# Editing a minibinder against a YacL family protein

Target, a YacL family protein from Bacterioplanoides: MEYQFYQGARGPVAELSMEQAAIGRWLSDEIGADTDRVNGLLHNIAEIRDGIFLELDVDGKEFRLTLNKDEVEIKANSLVNNLDADSAEQMDAEGLSFYDSEEVAGCGLDDFEALLIAWLEYCS

Starting binder, 74 residues: SERRREKIERIARALEVLLDIVRRHVAEGPGEGFEERIDNNRRFLARVMRIAGDDVNDRVRRLRDRLIEILDNQ

Predicted starting complex, target first:
Amino acid sequence: MEYQFYQGARGPVAELSMEQAAIGRWLSDEIGADTDRVNGLLHNIAEIRDGIFLELDVDGKEFRLTLNKDEVEIKANSLVNNLDADSAEQMDAEGLSFYDSEEVAGCGLDDFEALLIAWLEYCS
Amino acid sequence: SERRREKIERIARALEVLLDIVRRHVAEGPGEGFEERIDNNRRFLARVMRIAGDDVNDRVRRLRDRLIEILDNQ
């Protein structure tokens, strides 16, 4: 996993390779500089490694994070998740929610943990 | 390519629907939840343009610019 961190106009940015761009967007836009959330995720990873539970499923504003002992997946939520109910219904009637289904990235749990640790250090 | 053209068409349709939504929210005017709805519309536009990347044509650009103009005046 290759990544760069830099300061953007709206805060810190994680830029990953094209195949893992959704992970970079999740880290930049969903997490940002929220080190408490990063530490919470690292704690959850430790619990999964210790067998306390098998998997984590976090439904965020723009992305859904799922992970288990072996792998991590970050998938963009439906475009309509940002809209009120009437507007979402209008958009769904046009079949437009499908655009989000192609924005997904995955990695191994070890790579994800290392990324989170690096991000925590960068934002601290 | 056919896949790229289909993507651009879907993006344009999403922006057209969003324009209708934004016009409706603006016509409803300030009230409970207005600022949240406008912010949600801005977030949706940003997501669509991020998905589009370089796969845009003149129609998509015009729709984006019109949406930006309306949303920035709120």
């Amino acid at each position: 996993m290759e990544y760069q961190f830099y300061q953007g106009a709206r805060g810190p940015v994680a830029e990953l390779s094209m195949e893992q761009a959704a992970i970079g967007r999740w880290l930049s836009d969903e997490i940002g500089a929220d080190t408490d959330r990063v530490n919470g995720l690292l704690h959850n990873i430790a619990e999964i490694r210790d067998g306390i539970f098998l998997e984590l499923d976090v439904d965020g504003k723009e992305f859904r994070l799922t992970l288990n002992k072996d792998e991590v997946e970050i998938k963009a939520n439906s475009l309509v998740n940002n809209l009120d109910a009437d507007s979402a219904e209008q958009m769904d009637a046009e079949g437009l929610s499908f655009y989000d289904s192609e924005e997904v990235a995955g990695c191994g749990l070890d790579d994800f943990e290392a990324l989170l640790i690096a991000w925590l250090e960068y934002c601290s | 390519s056919e896949r790229r053209r289909e993507k651009i068409e879907r993006i344009a349709r999403a922006l057209e629907v969003l324009l209708d939504i934004v016009r409706r929210h603006v016509a409803e005017g300030p009230g409970e939840g207005f600022e949240e709805r406008i912010d949600n519309n801005r977030r949706f536009l940003a997501r669509v343009m991020r998905i589009a990347g370089d796969d845009v044509n003149d129609r998509v650009r015009r729709l984006r610019d019109r949406l930006i103009e309306i949303l920035d005046n709120q």

Two binder helices meet the site. Helix 1 lies along target Ser87, Gln90, Met91, Glu94, Leu96 and Tyr99. Helix 2 covers target Leu79 and Leu83 and reaches the acidic target residues Asp29 and Glu62.

All structures and binding outcomes here come from computer prediction rather than measurement. Each step edits the template, the best design so far. Residues belong to the binder unless marked as the target's.

## Step 1: V17R + I21Q + F44Q + R47F

What happens when polarity changes on both helices?

Prediction: The effect is negative. Val17, Ile21 and Phe44 cover a patch including target Leu79, Gln90 and Met91. Polar replacements probably suit it poorly, and no reliable pose emerges.

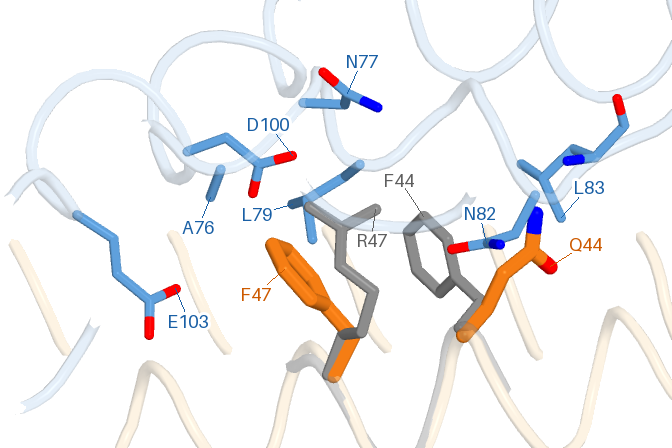
R47F and F44Q on the template's pose near target Leu79 and Leu83, with old side chains gray, new ones orange and target residues blue. These views use one predicted model apiece and draw its polar contacts as dashes; only those that persist from model to model count as bonds in the text.

## Step 2: E6W + R10F + R13Y + A14R

How does a more aromatic helix 1 fare?

Prediction: Binding is expected to weaken. Arg13 gives up its salt bridge to target Glu94, and arginine at 14 may crowd target Leu96, though the binder's placement is uncertain.

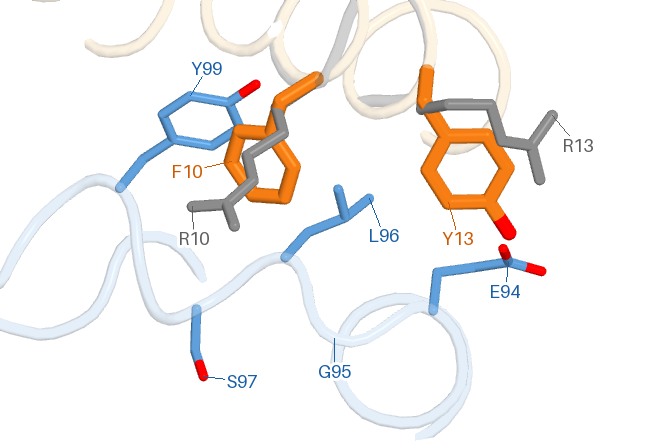
R10F and R13Y on the template's pose, near target Glu94 and Tyr99.

## Step 3: I11L + A14K + R24I + R37Q

What does redistributing positive charge do?

Prediction: The combination is harmful, leaving no dependable pose. Isoleucine cannot reproduce Arg24's hydrogen bonds to target Ser87 and Gln90, and lysine may be too long for position 14.

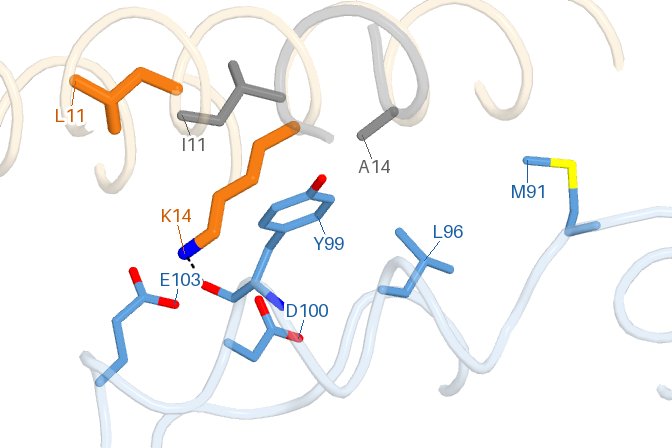
A14K and I11L near target Leu96 and Tyr99.

## Step 4: R10I + A14G

Do two smaller residues help or hurt?

Prediction: The effect is strongly positive. Arg10 touched target Tyr99, whereas Ile10 rests against both target Leu96 and Tyr99. Gly14 only grazes target Met91 and Leu96, and Arg43 gains a salt bridge to target Glu62. Nonpolar contact and extra room may both contribute. This becomes the template.

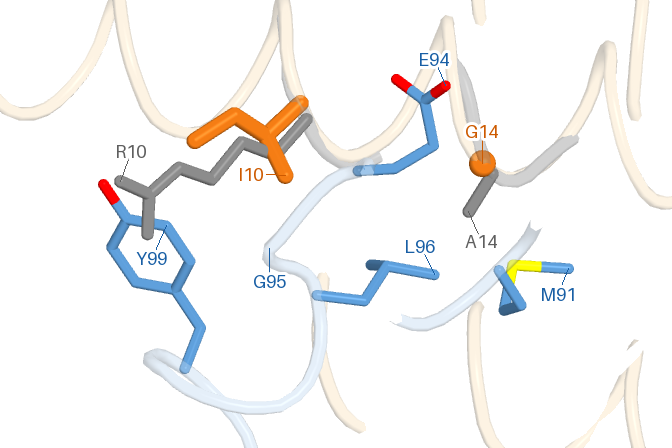
R10I and A14G near target Leu96 and Tyr99, with the old binder on the new pose.

## Step 5: I10M

Can methionine stand in for isoleucine?

Prediction: Modelled binding weakens sharply, with no settled pose. Branched Ile10 may fit against target Leu96 and Tyr99 better than a flexible, unbranched chain.

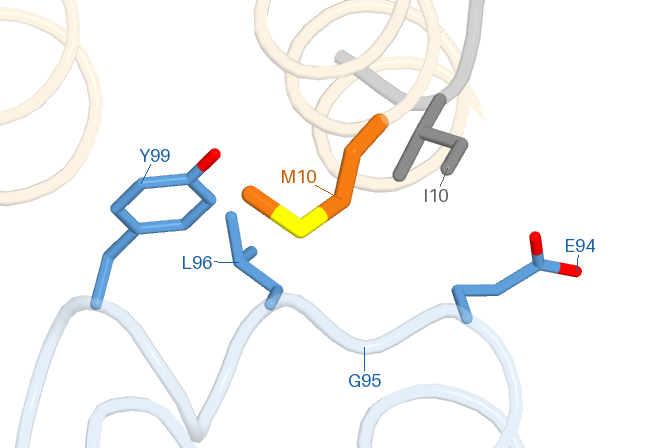
I10M beside target Leu96 and Tyr99.

## Step 6: G14Y

What follows from a ring at position 14?

Prediction: The edit is very harmful. Gly14 sits close to target Met91 and Leu96, so tyrosine probably lacks room, and the binder cannot be placed reliably.

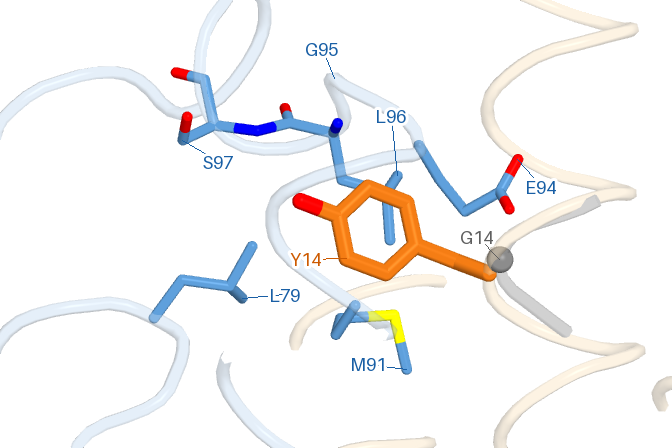
G14Y on the template's pose, near target Met91 and Leu96.

## Step 7: R50L + I51V

How do shorter side chains on helix 2 perform?

Prediction: The effect is strongly negative. Leu50 still touches target Arg25 but loses the salt bridge to target Glu103. Val51 keeps target Tyr99 but no longer reaches target Asp100. Either loss could matter.

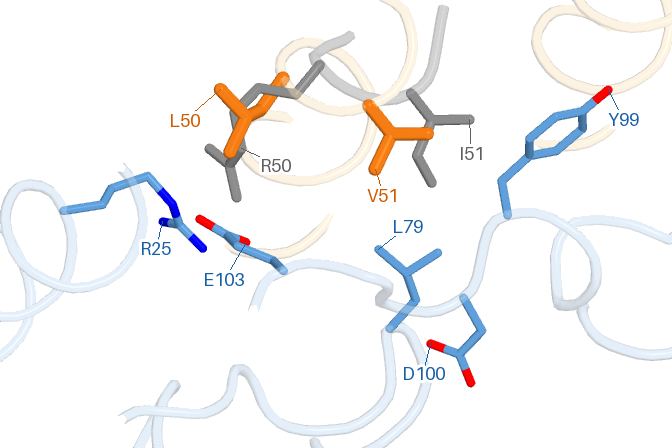
R50L and I51V near target Arg25, Tyr99 and Glu103.

## Step 8: V17W + R47Q

What if one position grows and another loses its charge?

Prediction: Binding is expected to be much weaker, and the pose is unresolved. Tryptophan may overfill Val17's place against target Gln90 and Met91, while Arg47's salt bridge to target Asp100 is forfeited.

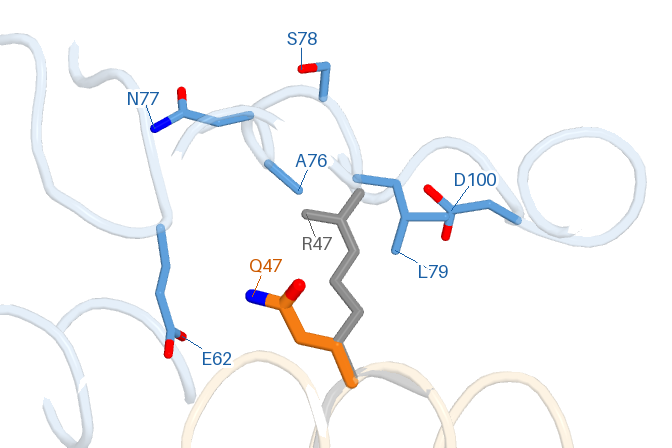
R47Q on the template's pose, near target Leu79 and Asp100.

## Step 9: E6M + I10H + R13K + I51Y

How does this mixed set fare?

Prediction: It does considerable harm, yielding no trustworthy pose. Ile10 and Ile51 both lean on target Tyr99, and rings bearing polar groups may fit there less well.

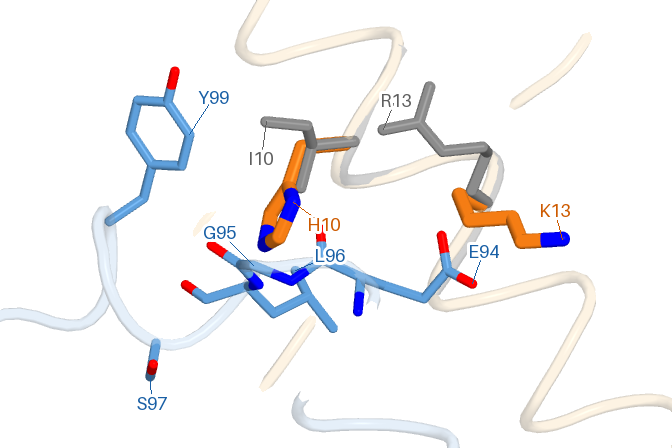
I10H and R13K on the template's pose, near target Glu94 and Tyr99.

## Step 10: K7R + I10L + D39W + R47Q

What comes of pairing conservative swaps with the removal of charges?

Prediction: Modelled binding strengthens. The binder shifts, bringing Leu10 and Ile11 onto target Phe98. Position 39 trades a salt bridge with target Lys61 for contact with target Arg10, a cation that suits tryptophan's ring. Gln47 stays against target Leu79 and hydrogen-bonds to target Asn82. No edit can be credited alone, and all four enter the template.

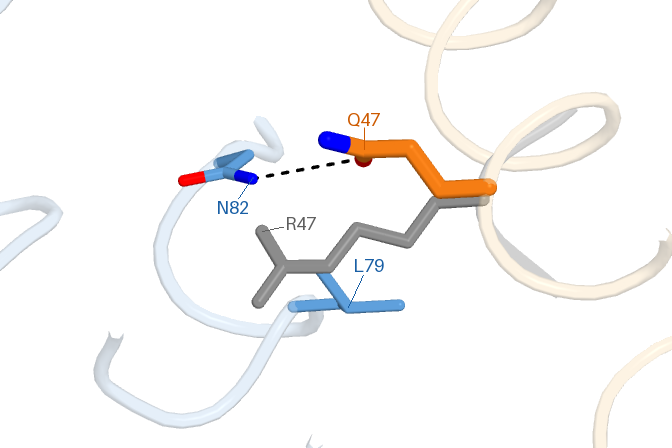
R47Q near target Leu79 and Asn82, with the old binder on the new pose.

## Step 11: W39Q + N41W + R50N + I51Y

Does rearranging helix 2's aromatic residues matter?

Prediction: The effect is heavily negative, with placement uncertain. Possible causes include removing Trp39 from target Arg10 and breaking Arg50's salt bridges to target Asp100 and Glu103.

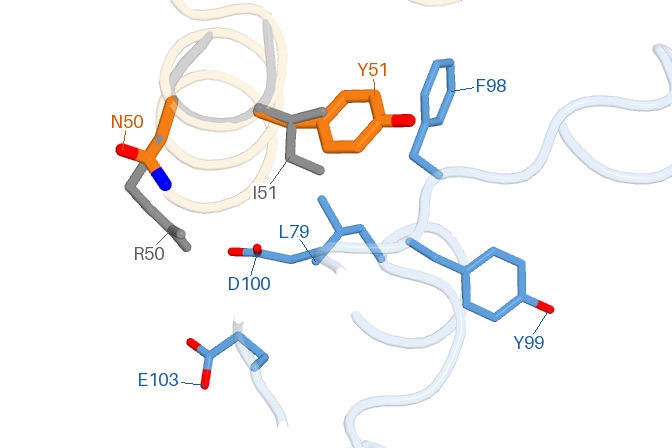
I51Y and R50N on the template's pose, near target Phe98, Asp100 and Glu103.

## Step 12: I21Y + F44L

What if helix 1 gains a ring and helix 2 loses one?

Prediction: The pair is very harmful, and no convincing pose remains. Phe44 nestles among target Leu79, Val80, Leu83, Met91 and Phe98. Leucine may underfill that space, while Tyr21 may crowd target Gln90.

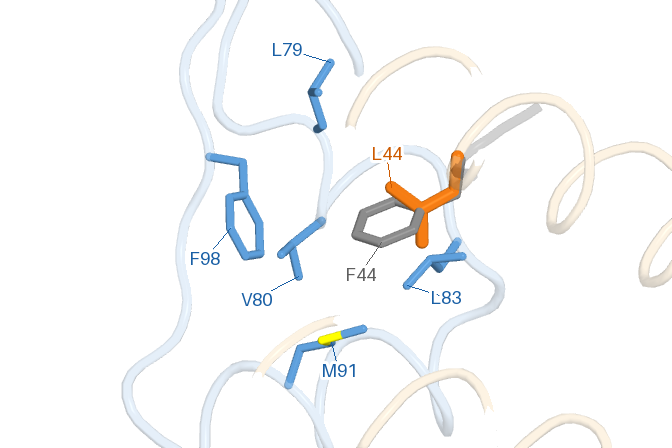
F44L on the template's pose, among target Leu79, Met91 and Phe98.

## Step 13: R13Y + G14I + W39S + F44W

How does the design respond to redistributed bulk?

Prediction: Computed binding falls steeply. Ile14 and Trp44 both add volume near target Met91 and Phe98, and Ser39 removes the ring against target Arg10. Without a reliable pose, crowding is only a guess.

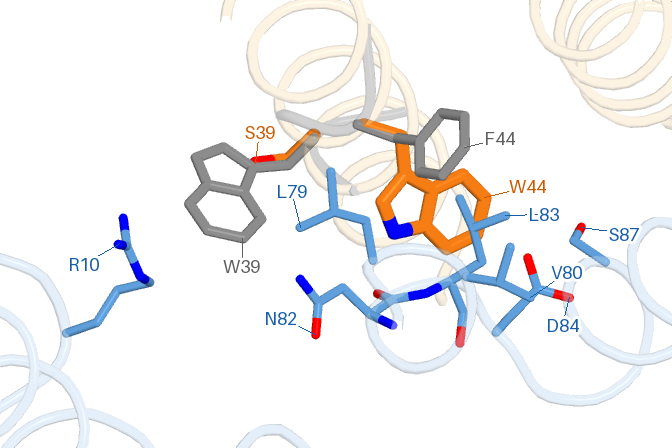
F44W and W39S on the template's pose, near target Arg10, Leu79 and Leu83.

## Step 14: R13E + N40Q

What do a charge reversal and a longer amide bring?

Prediction: Their effect is strongly negative, leaving the pose undetermined. Arg13 lies on target Leu96, and glutamate there may be repelled by target Glu94. Asn40 makes only marginal contact, but its edit could also contribute.

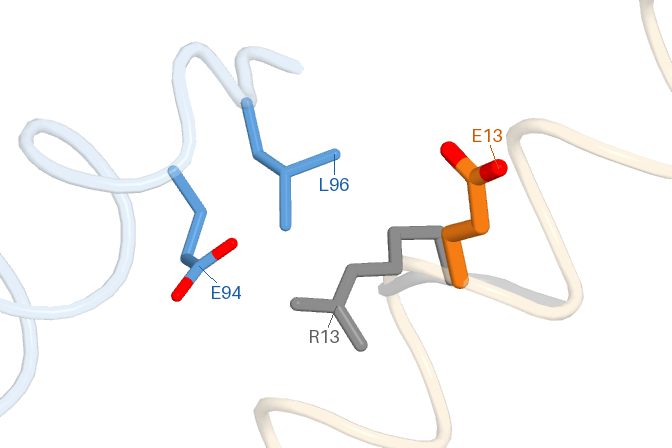
R13E on the template's pose, near target Glu94 and Leu96.

## Step 15: I21K

Does position 21 accept a charge?

Prediction: Lysine is highly harmful, giving no clear placement. Ile21 fits against target Ser87, Gln90 and Met91, where partly burying a charge is probably costly.

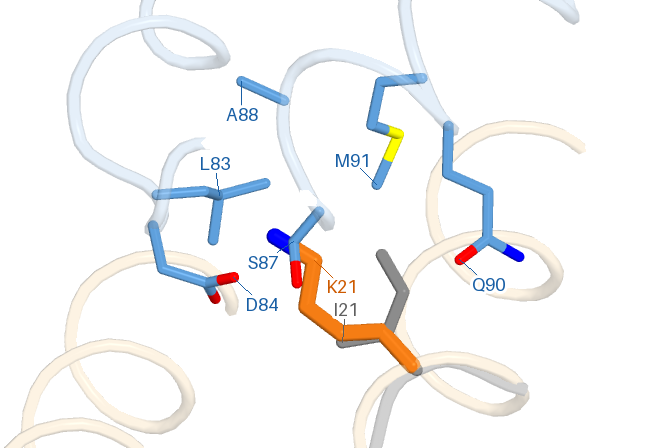
I21K on the template's pose, near target Ser87, Gln90 and Met91.

## Step 16: R50K

Does the choice of basic residue matter?

Prediction: The swap is helpful. Arg50 paired with target Asp100 and Glu103, whereas Lys50 pairs with target Asp100 and Glu102. Elsewhere, Glu36 gains a salt bridge to target Arg10. Lysine may fit this acidic loop better, and it joins the template.

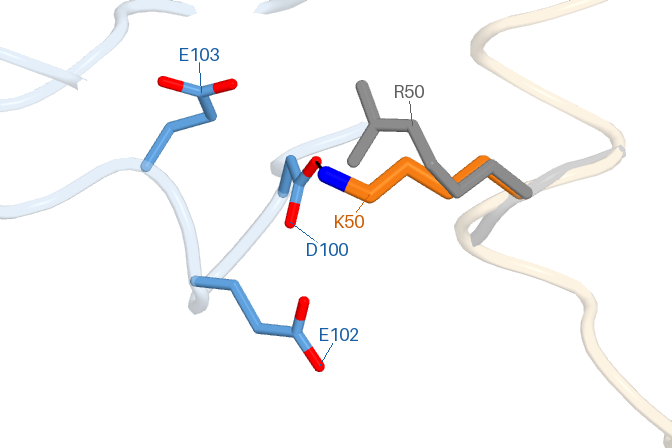
R50K beside target Asp100, Glu102 and Glu103.

## Step 17: W39V

Can valine take tryptophan's place?

Prediction: Binding is expected to weaken. Val39 makes no lasting contact where Trp39 met target Arg10. Salt bridges from Glu36 and Arg43 also disappear, suggesting that the ring steadies this region.

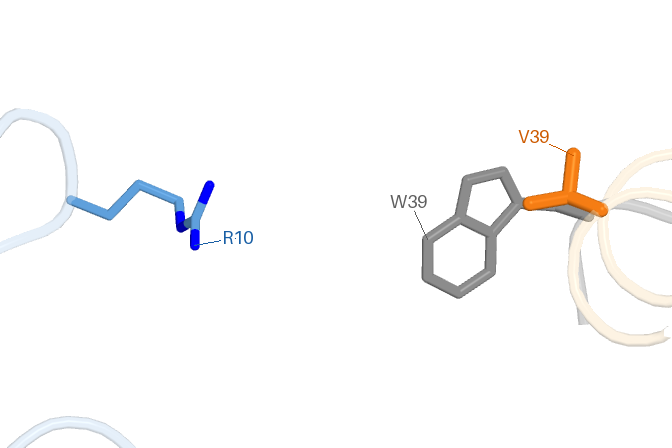
W39V beside target Arg10.

## Step 18: I8V + G14I + H25L + W39D

What do three aliphatic replacements and an acid do?

Prediction: Together they are very harmful. The binder adopts a different pose, with Ile14 against target Met91 and Asp39 lacking Trp39's contact with target Arg10. Bulk at 14 may force the move.

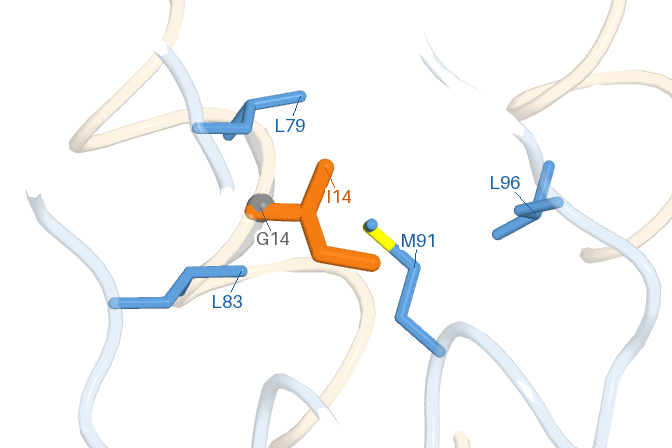
G14I near target Met91 and Leu96, with the old binder on the new pose.

## Step 19: Q47L

How does leucine compare with glutamine?

Prediction: Modelled binding is far weaker. Leu47 still touches target Leu79 but cannot hydrogen-bond to target Asn82, which suggests that the amide matters. Glu36 also loses its salt bridge to target Arg10.

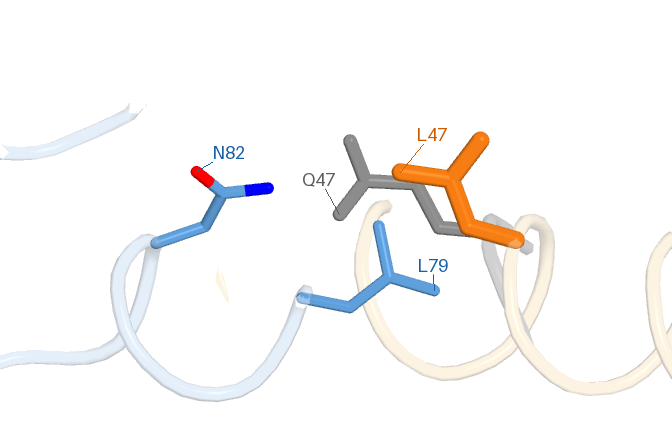
Q47L beside target Leu79 and Asn82.

## The resulting design: K7R + R10L + A14G + D39W + R47Q + R50K

The best design comes from step 16 and is predicted to bind far better than the start.

Its sequence: SERRRERIELIARGLEVLLDIVRRHVAEGPGEGFEERIWNNRRFLAQVMKIAGDDVNDRVRRLRDRLIEILDNQ

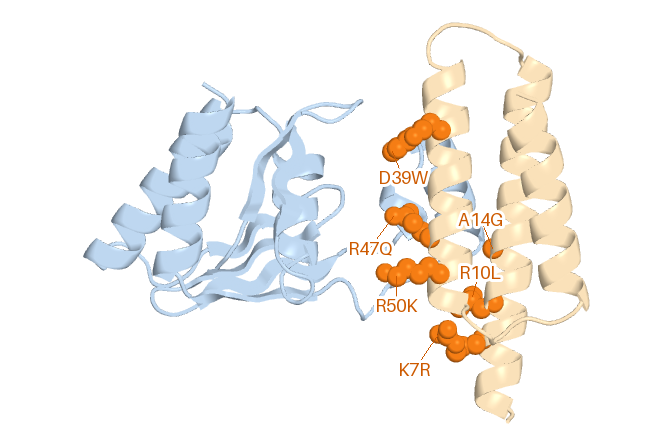
The final complex, with the target pale blue, the binder pale orange and side chains that differ from the start as orange spheres.

## What this target wants

The predictions favor a nonpolar core. Phe44 sits among target Leu79, Met91 and Phe98. Leu10, Ile11, Val48 and Ile51 gather around target Phe98, while Val17 and Ile21 cover target Gln90 and Met91. Position 14 does best when tiny.

Around that core, they favor tryptophan at 39 for target Arg10, glutamine at 47 for target Asn82, and lysine at 50 for the acidic loop, with Arg43 facing target Asp29 and Glu62.

Single edits argue against methionine at 10, tyrosine at 14, lysine at 21, valine at 39 and leucine at 47. Combined edits suggest, less firmly, avoiding an acid at 13, an uncharged residue at 50, and replacements for Val17, Phe44 or Ile51.